# Side-chain swaps in a minibinder against an FtsQ/DivIB domain protein

The target is the cell division protein FtsQ/DivIB C-terminal domain-containing protein from unclassified Desulfuromonadales.

Target sequence: MLDAGDRLDYPLISGIDRQLLLDQPEQARELLLGALGLLSELAQRRVFGLDQVSELRVTPQEGITLYTYRGGVPVRFGQNGYRTKLDRLERIYRELQPRLAAIDYIDLNVVERVIVKLESHRNRGRG

Starting binder sequence: MSKKKSKDIVLYIPDPDGDGFITSDEEEFKKYVKENVKDEKLQKEFLEIFKKLIKKGIPKVQLLN

This is the structural model for those sequences.
């Protein structure tokens, strides 16, 4: 079964629950501002832009995790530096895009590199 | 004319005690924030952030050129 969709879907924003809004609304505000910041960068990108994104999950502990539209691959952005992290991702994304189904995660929340974890690393064998 | 609705960005706020809240609509979000955030200043700030979020989802073809 393939995506049936019109391609006008834009990201789902998640990660903030009602409890956070009740207890720490200023922290929830900051998380939404972070999401706005990353979306602003994505809106300016052609290689890895808004059309590549299914979900932005924003939490106090992890910051932003982006899930790709194809393959549902988590991409860890952390709390800041979105422009630089997107620059690094875009340098290799054209090579990654056809192989997203084989990627377990991409971690951009590291200094000056991109970590790509392949799905078969934790494969439970061929059983 | 290609005027589209504001459903381009969807915000999901789960609620462990209920069904949760999903919206892409400014007025729905405003009502939800009014019910769940006590501080009126923060309510306004949340609304302003949401307004900007839905603009980012809409104007991907918005260029002055």
């Amino acid at each position: 079964m393939l995506d049936a969709g019109d391609r006008l879907d834009y990201p789902l924003i998640s990660g903030i629950d009602r409890q956070l809004l009740l207890d720490q609304p200023e922290q929830a505000r900051e998380l939404l501002l972070g999401a706005l910041g990353l979306l602003s960068e994505l809106a300016q990108r052609r290689v890895f832009g808004l059309d590549q994104v299914s979900e932005l999950r924003v939490t106090p502990q992890e910051g932003i995790t982006l899930y790709t539209y194809r393959g549902g691959v988590p991409v860890r952005f952390g709390q800041n530096g979105y422009r630089t992290k997107l620059d690094r991702l875009e340098r290799i994304y054209r090579e990654l895009q056809p192989r997203l189904a084989a990627i377990d995660y991409i971690d951009l929340n590291v200094v000056e590199r991109v970590i790509v974890k392949l799905e078969s690393h934790r494969n439970r064998g061929r059983g | 004319m290609s005027k589209k609705k504001s459903k381009d960005i969807v915000l999901y706020i789960p609620d462990p005690d209920g069904d949760g809240f999903i919206t892409s609509d400014e007025e729905e979000f405003k009502k939800y924030v009014k019910e769940n955030v006590k501080d009126e200043k923060l309510q306004k700030e949340f609304l302003e952030i949401f307004k900007k979020l839905i603009k980012k989802g809409i104007p991907k073809v918005q260029l002055l050129n």

All structures and outcomes here are computed predictions, with no experiment behind them.

## D15Y

Binder loop residue D15 forms a salt bridge with target R18. What happens with tyrosine there?

Predicted affinity falls, and the model cannot place the candidate reliably. A bulky, neutral ring is probably a poorer partner for this arginine than aspartate.

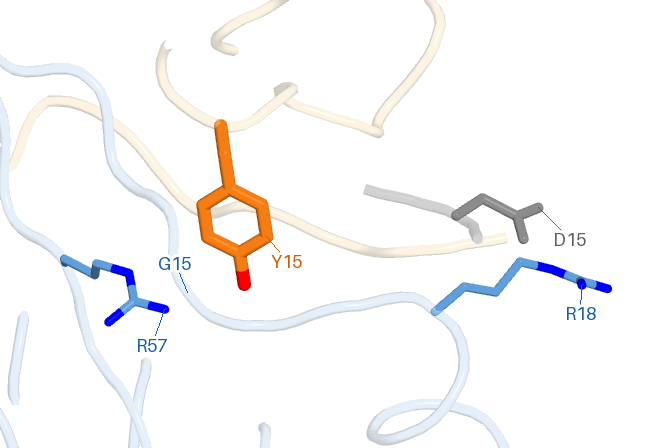
D15Y overlaid on the earlier pose near target G15, R18 and R57, with the old side chain gray, the new one orange and target residues blue. Dashes in these pictures mark polar contacts in a single prediction; the text goes by what most predictions agree on, which may be fewer bonds.

## D15S

Can a small serine stand in for the same aspartate beside target R18?

This candidate is less likely to bind, by the model, and its pose is uncertain. Losses with both small and large neutral residues point to the missing charge more than to size.

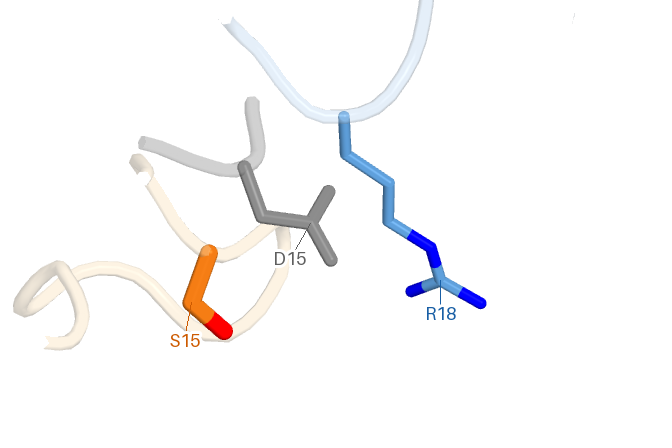
D15S beside target R18.

## F46Y

F46, on the binder's second helix, nestles among target L21, P25, A28, R29 and L32. What does adding a hydroxyl do?

It lowers predicted affinity. No dependable pose emerges, but this largely nonpolar pocket may offer the hydroxyl neither room nor a partner.

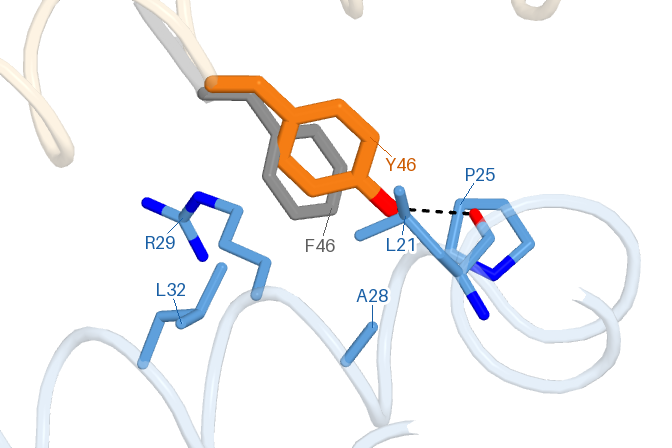
F46Y among target L21, P25, A28, R29 and L32.

## K60Y

Farther along that helix, binder K60 has no lasting target contact. Does tyrosine make a difference?

Predicted affinity drops, and the binder's placement becomes unclear. The contacts do not explain why.

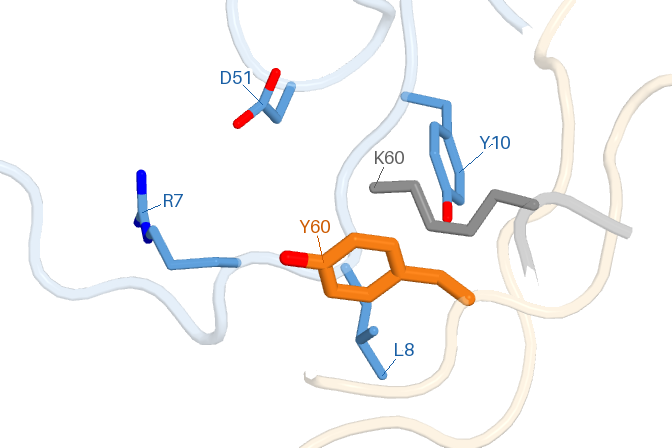
K60Y overlaid on the earlier pose near target R7, L8, Y10 and D51.

## D15E, E45Y and F46M

Binder D15 and E45 form salt bridges with target R18 and R29, respectively, while F46 fills its pocket. How do glutamate, tyrosine and methionine fare in their places?

The model finds binding less likely and settles on no pose. Losing the R29 charge pair or the pocket's ring could be responsible, though the swaps cannot be separated.

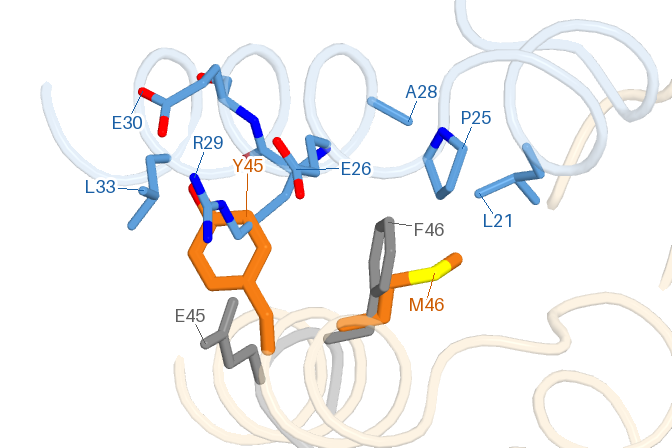
F46M and E45Y overlaid on the earlier pose, with target residues including L21, P25 and R29.

## I13V, Y32Q and F46W

Binder strand residue I13 touches target D17, R18 and L21, and the binder's Y32, on the first helix, and F46 also meet L21. What if the first two shrink and the third grows?

Predicted affinity declines, with no trustworthy pose, so the starting design remains the incumbent. Tryptophan may crowd the pocket, or the smaller residues may uncover target L21.

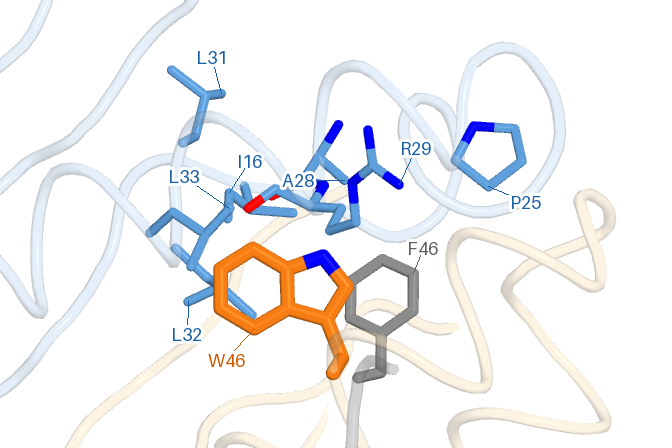
F46W overlaid on the earlier pose, with target residues including P25, A28, R29 and L32.

## L53I

L53, on the binder's second helix, rests against target I13 and L36. Does its isomer behave differently?

Predicted affinity rises sharply, making this the incumbent. I53 keeps both contacts and adds target L32 and L39. Binder V37, I49 and K56 gain target L21, L36 and L39, respectively, while binder I13 loses L21. Branching nearer the backbone apparently fits this hydrophobic patch better.

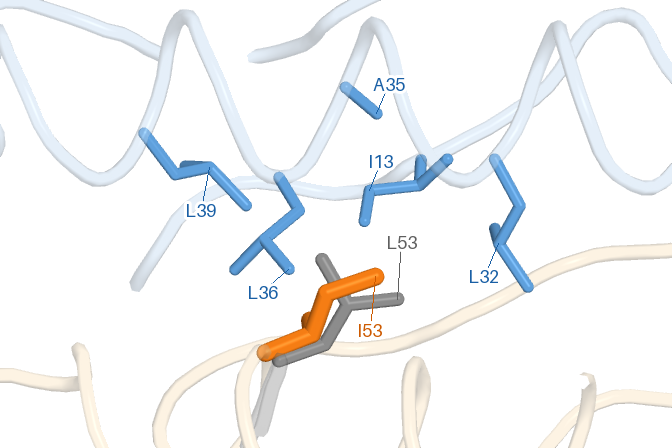
L53I among target I13, L32, A35, L36 and L39.

## P14D, I58L and K60F

Binder loop residue P14 touches target D17 and shares a backbone hydrogen bond with R18, whereas the binder's helical I58 and K60 have no stable partners. What comes of swapping all three?

The candidate is more likely to bind, by the model, and all three swaps carry forward. D14 adds a backbone hydrogen bond to target I16, while L58 and F60 find no regular contact. Binder I13 regains target L21 and binder N36 leans on R18, although D15 loses its salt bridge. The new bond is a plausible cause, but this candidate alone cannot show that.

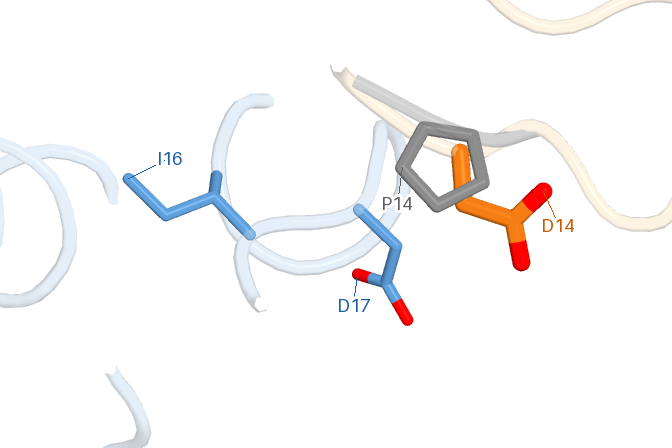
P14D beside target I16 and D17.

## D14P

Binder D14 bonds to the backbone of target I16 and R18 and touches D17. What if proline alone is restored?

Predicted affinity falls steeply, so D14 stays. The I16 bond and the recent L21 and R18 contacts disappear, and the return of D15's salt bridge does not compensate. Proline lacks a backbone NH, suggesting that this donor is what position 14 needs.

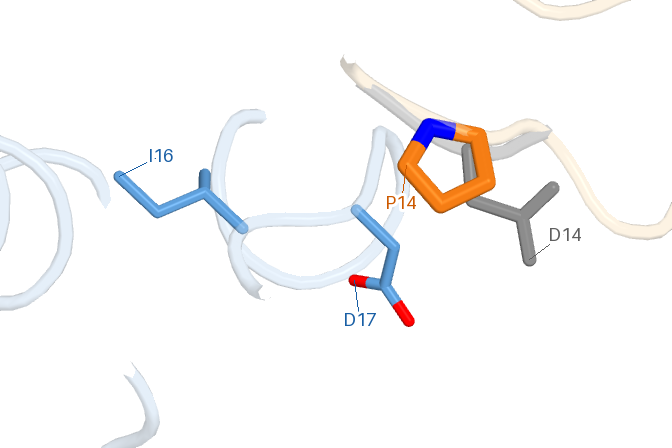
D14P beside target I16 and D17.

## K56E

On the second helix, binder K56 lies across target L36, L39 and S40. How does reversing its charge play out?

Binding becomes less likely in the model. E56 gains a hydrogen bond to S40 but loses L36, so lysine's longer carbon chain may cover this surface better.

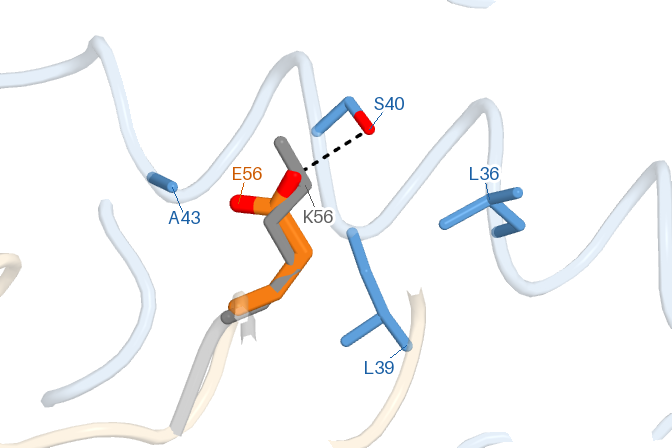
K56E near target L36, L39, S40 and A43.

## Y12W, N36R and I53V

Binder Y12 pairs with the backbone of target I13, first-helix N36 hydrogen bonds to target R18, and I53 fills the hydrophobic patch. What do tryptophan, arginine and valine do together?

They cause a large drop in predicted affinity and leave the pose unresolved. Arginine might repel R18 and valine might underfill the patch, but no single swap can be blamed.

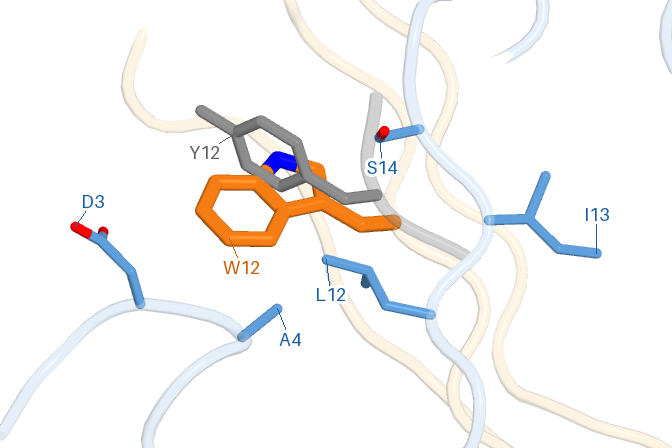
Y12W overlaid on the earlier pose, with target residues including L12, I13 and S14.

## I53L

Binder I53 contacts target I13, L32, L36 and L39. With the loop now altered, how does leucine compare?

The candidate is far less likely to bind, by the model. L53 reaches only I13 and L36, and binder I9 also loses target L39. This reinforces the inference that shape matters here beyond hydrophobicity.

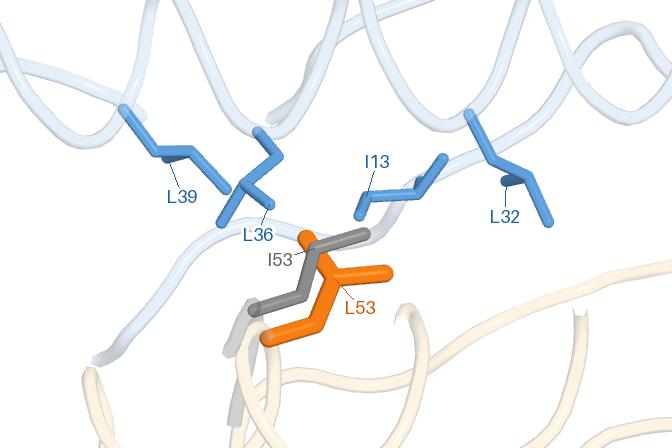
I53L among target I13, L32, L36 and L39.

## I13V

The binder's own I13 touches target D17 and L21. What does trimming one carbon do?

Predicted affinity goes down. Valine keeps D17 but loses L21, presumably because it is too short.

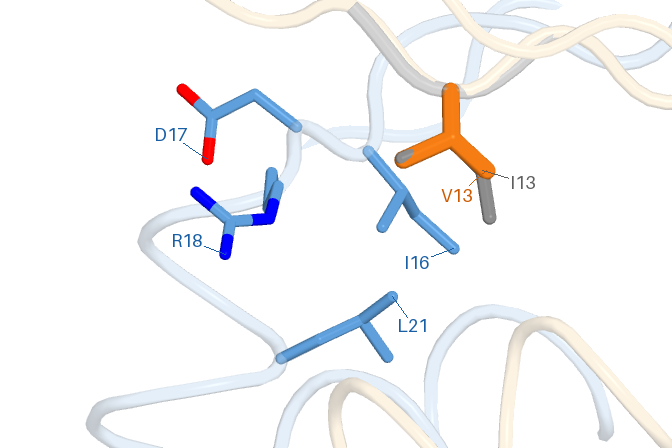
Binder I13V near target I16, D17, R18 and L21.

## I13F

And if binder I13, beside target D17 and L21, grows into phenylalanine?

The model again favors the incumbent. F13 keeps L21 but trades D17 for target I16, and binder V37 gains target P25. Isoleucine seems to span D17 and L21 as neither replacement does.

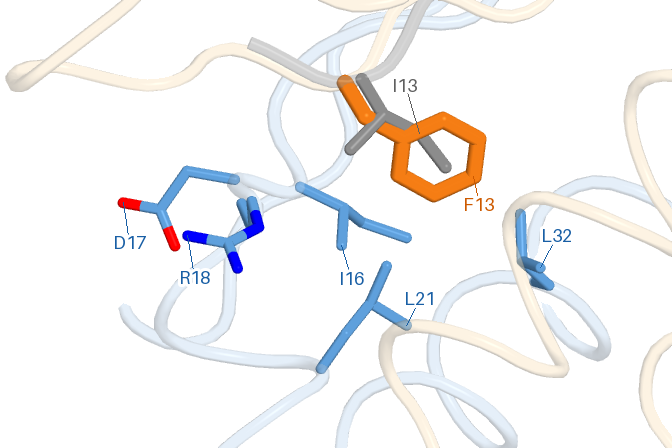
Binder I13F near target I16, D17, R18, L21 and L32.

## P59E

Binder P59 sits in the second helix without a consistent target contact. What does glutamate change?

Predicted affinity rises, giving a new incumbent. E59 only grazes target A43, but binder K56 now reaches A43, and F60 gains target A43 and G49. Removing proline probably lets the helix lie more closely along the target.

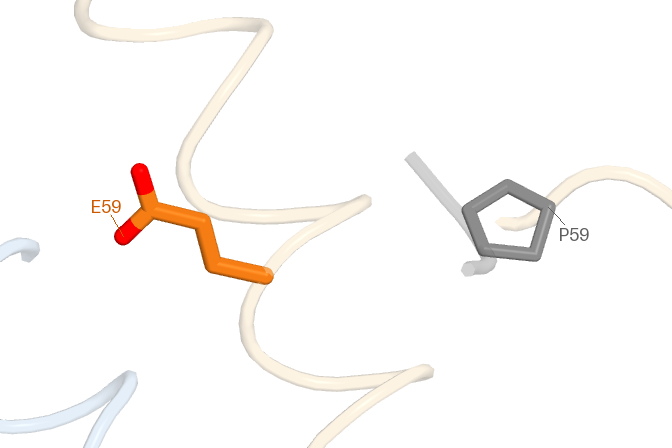
P59E, with the old binder overlaid on the new pose.

## I53L, K56M and F60Y

Binder I53 meets target I13, L36 and L39; K56 meets L36, L39, S40 and A43; and F60 meets A43, G49, L50 and D51. What follows when all three change?

The candidate is less likely to bind, by the model. Y60 hydrogen bonds to target D51 but loses G49, L53 loses L39, and M56 loses L36. Binder I9 also leaves target L39, and L63 leaves target Q44 and R45. I53L is a suspect, having hurt alone, but the other swaps' effects are unknown.

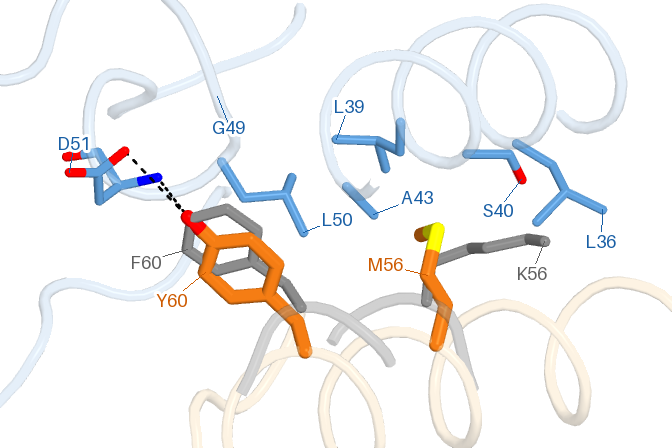
F60Y and K56M, with target residues including L36, A43, G49 and D51.

## The resulting design

The best design overall is the P59E candidate, which also carries P14D, L53I, I58L and K60F. Its predicted affinity is far above the start's, and its interface is modelled with confidence.

Final binder sequence: MSKKKSKDIVLYIDDPDGDGFITSDEEEFKKYVKENVKDEKLQKEFLEIFKKIIKKGLEFVQLLN

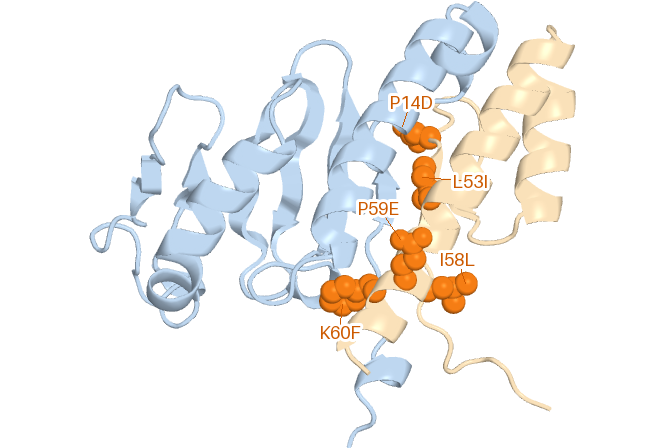
The final complex, with the target pale blue, the binder pale orange and side chains that differ from the start as orange spheres.

## What does this target want from a binder?

The predictions favor backbone pairing of binder V10 and Y12 with target P11 and I13, extended to I16 and R18 by aspartate at binder position 14. Nearby, they prefer isoleucine at 13 and aspartate at 15, although the latter's salt bridge is not essential.

Along the binder's second helix, they favor phenylalanine at 46 in the pocket by target L21 and L32, lysine at 56, and especially isoleucine at 53 against target I13, L36 and L39. Binder E45 pairs with target R29, while F60 and L63 extend the interface.

The model argues against proline at binder positions 14 and 59, serine or tyrosine at 15, a hydroxyl on the ring at 46, and trading hydrophobic contact for a side-chain hydrogen bond.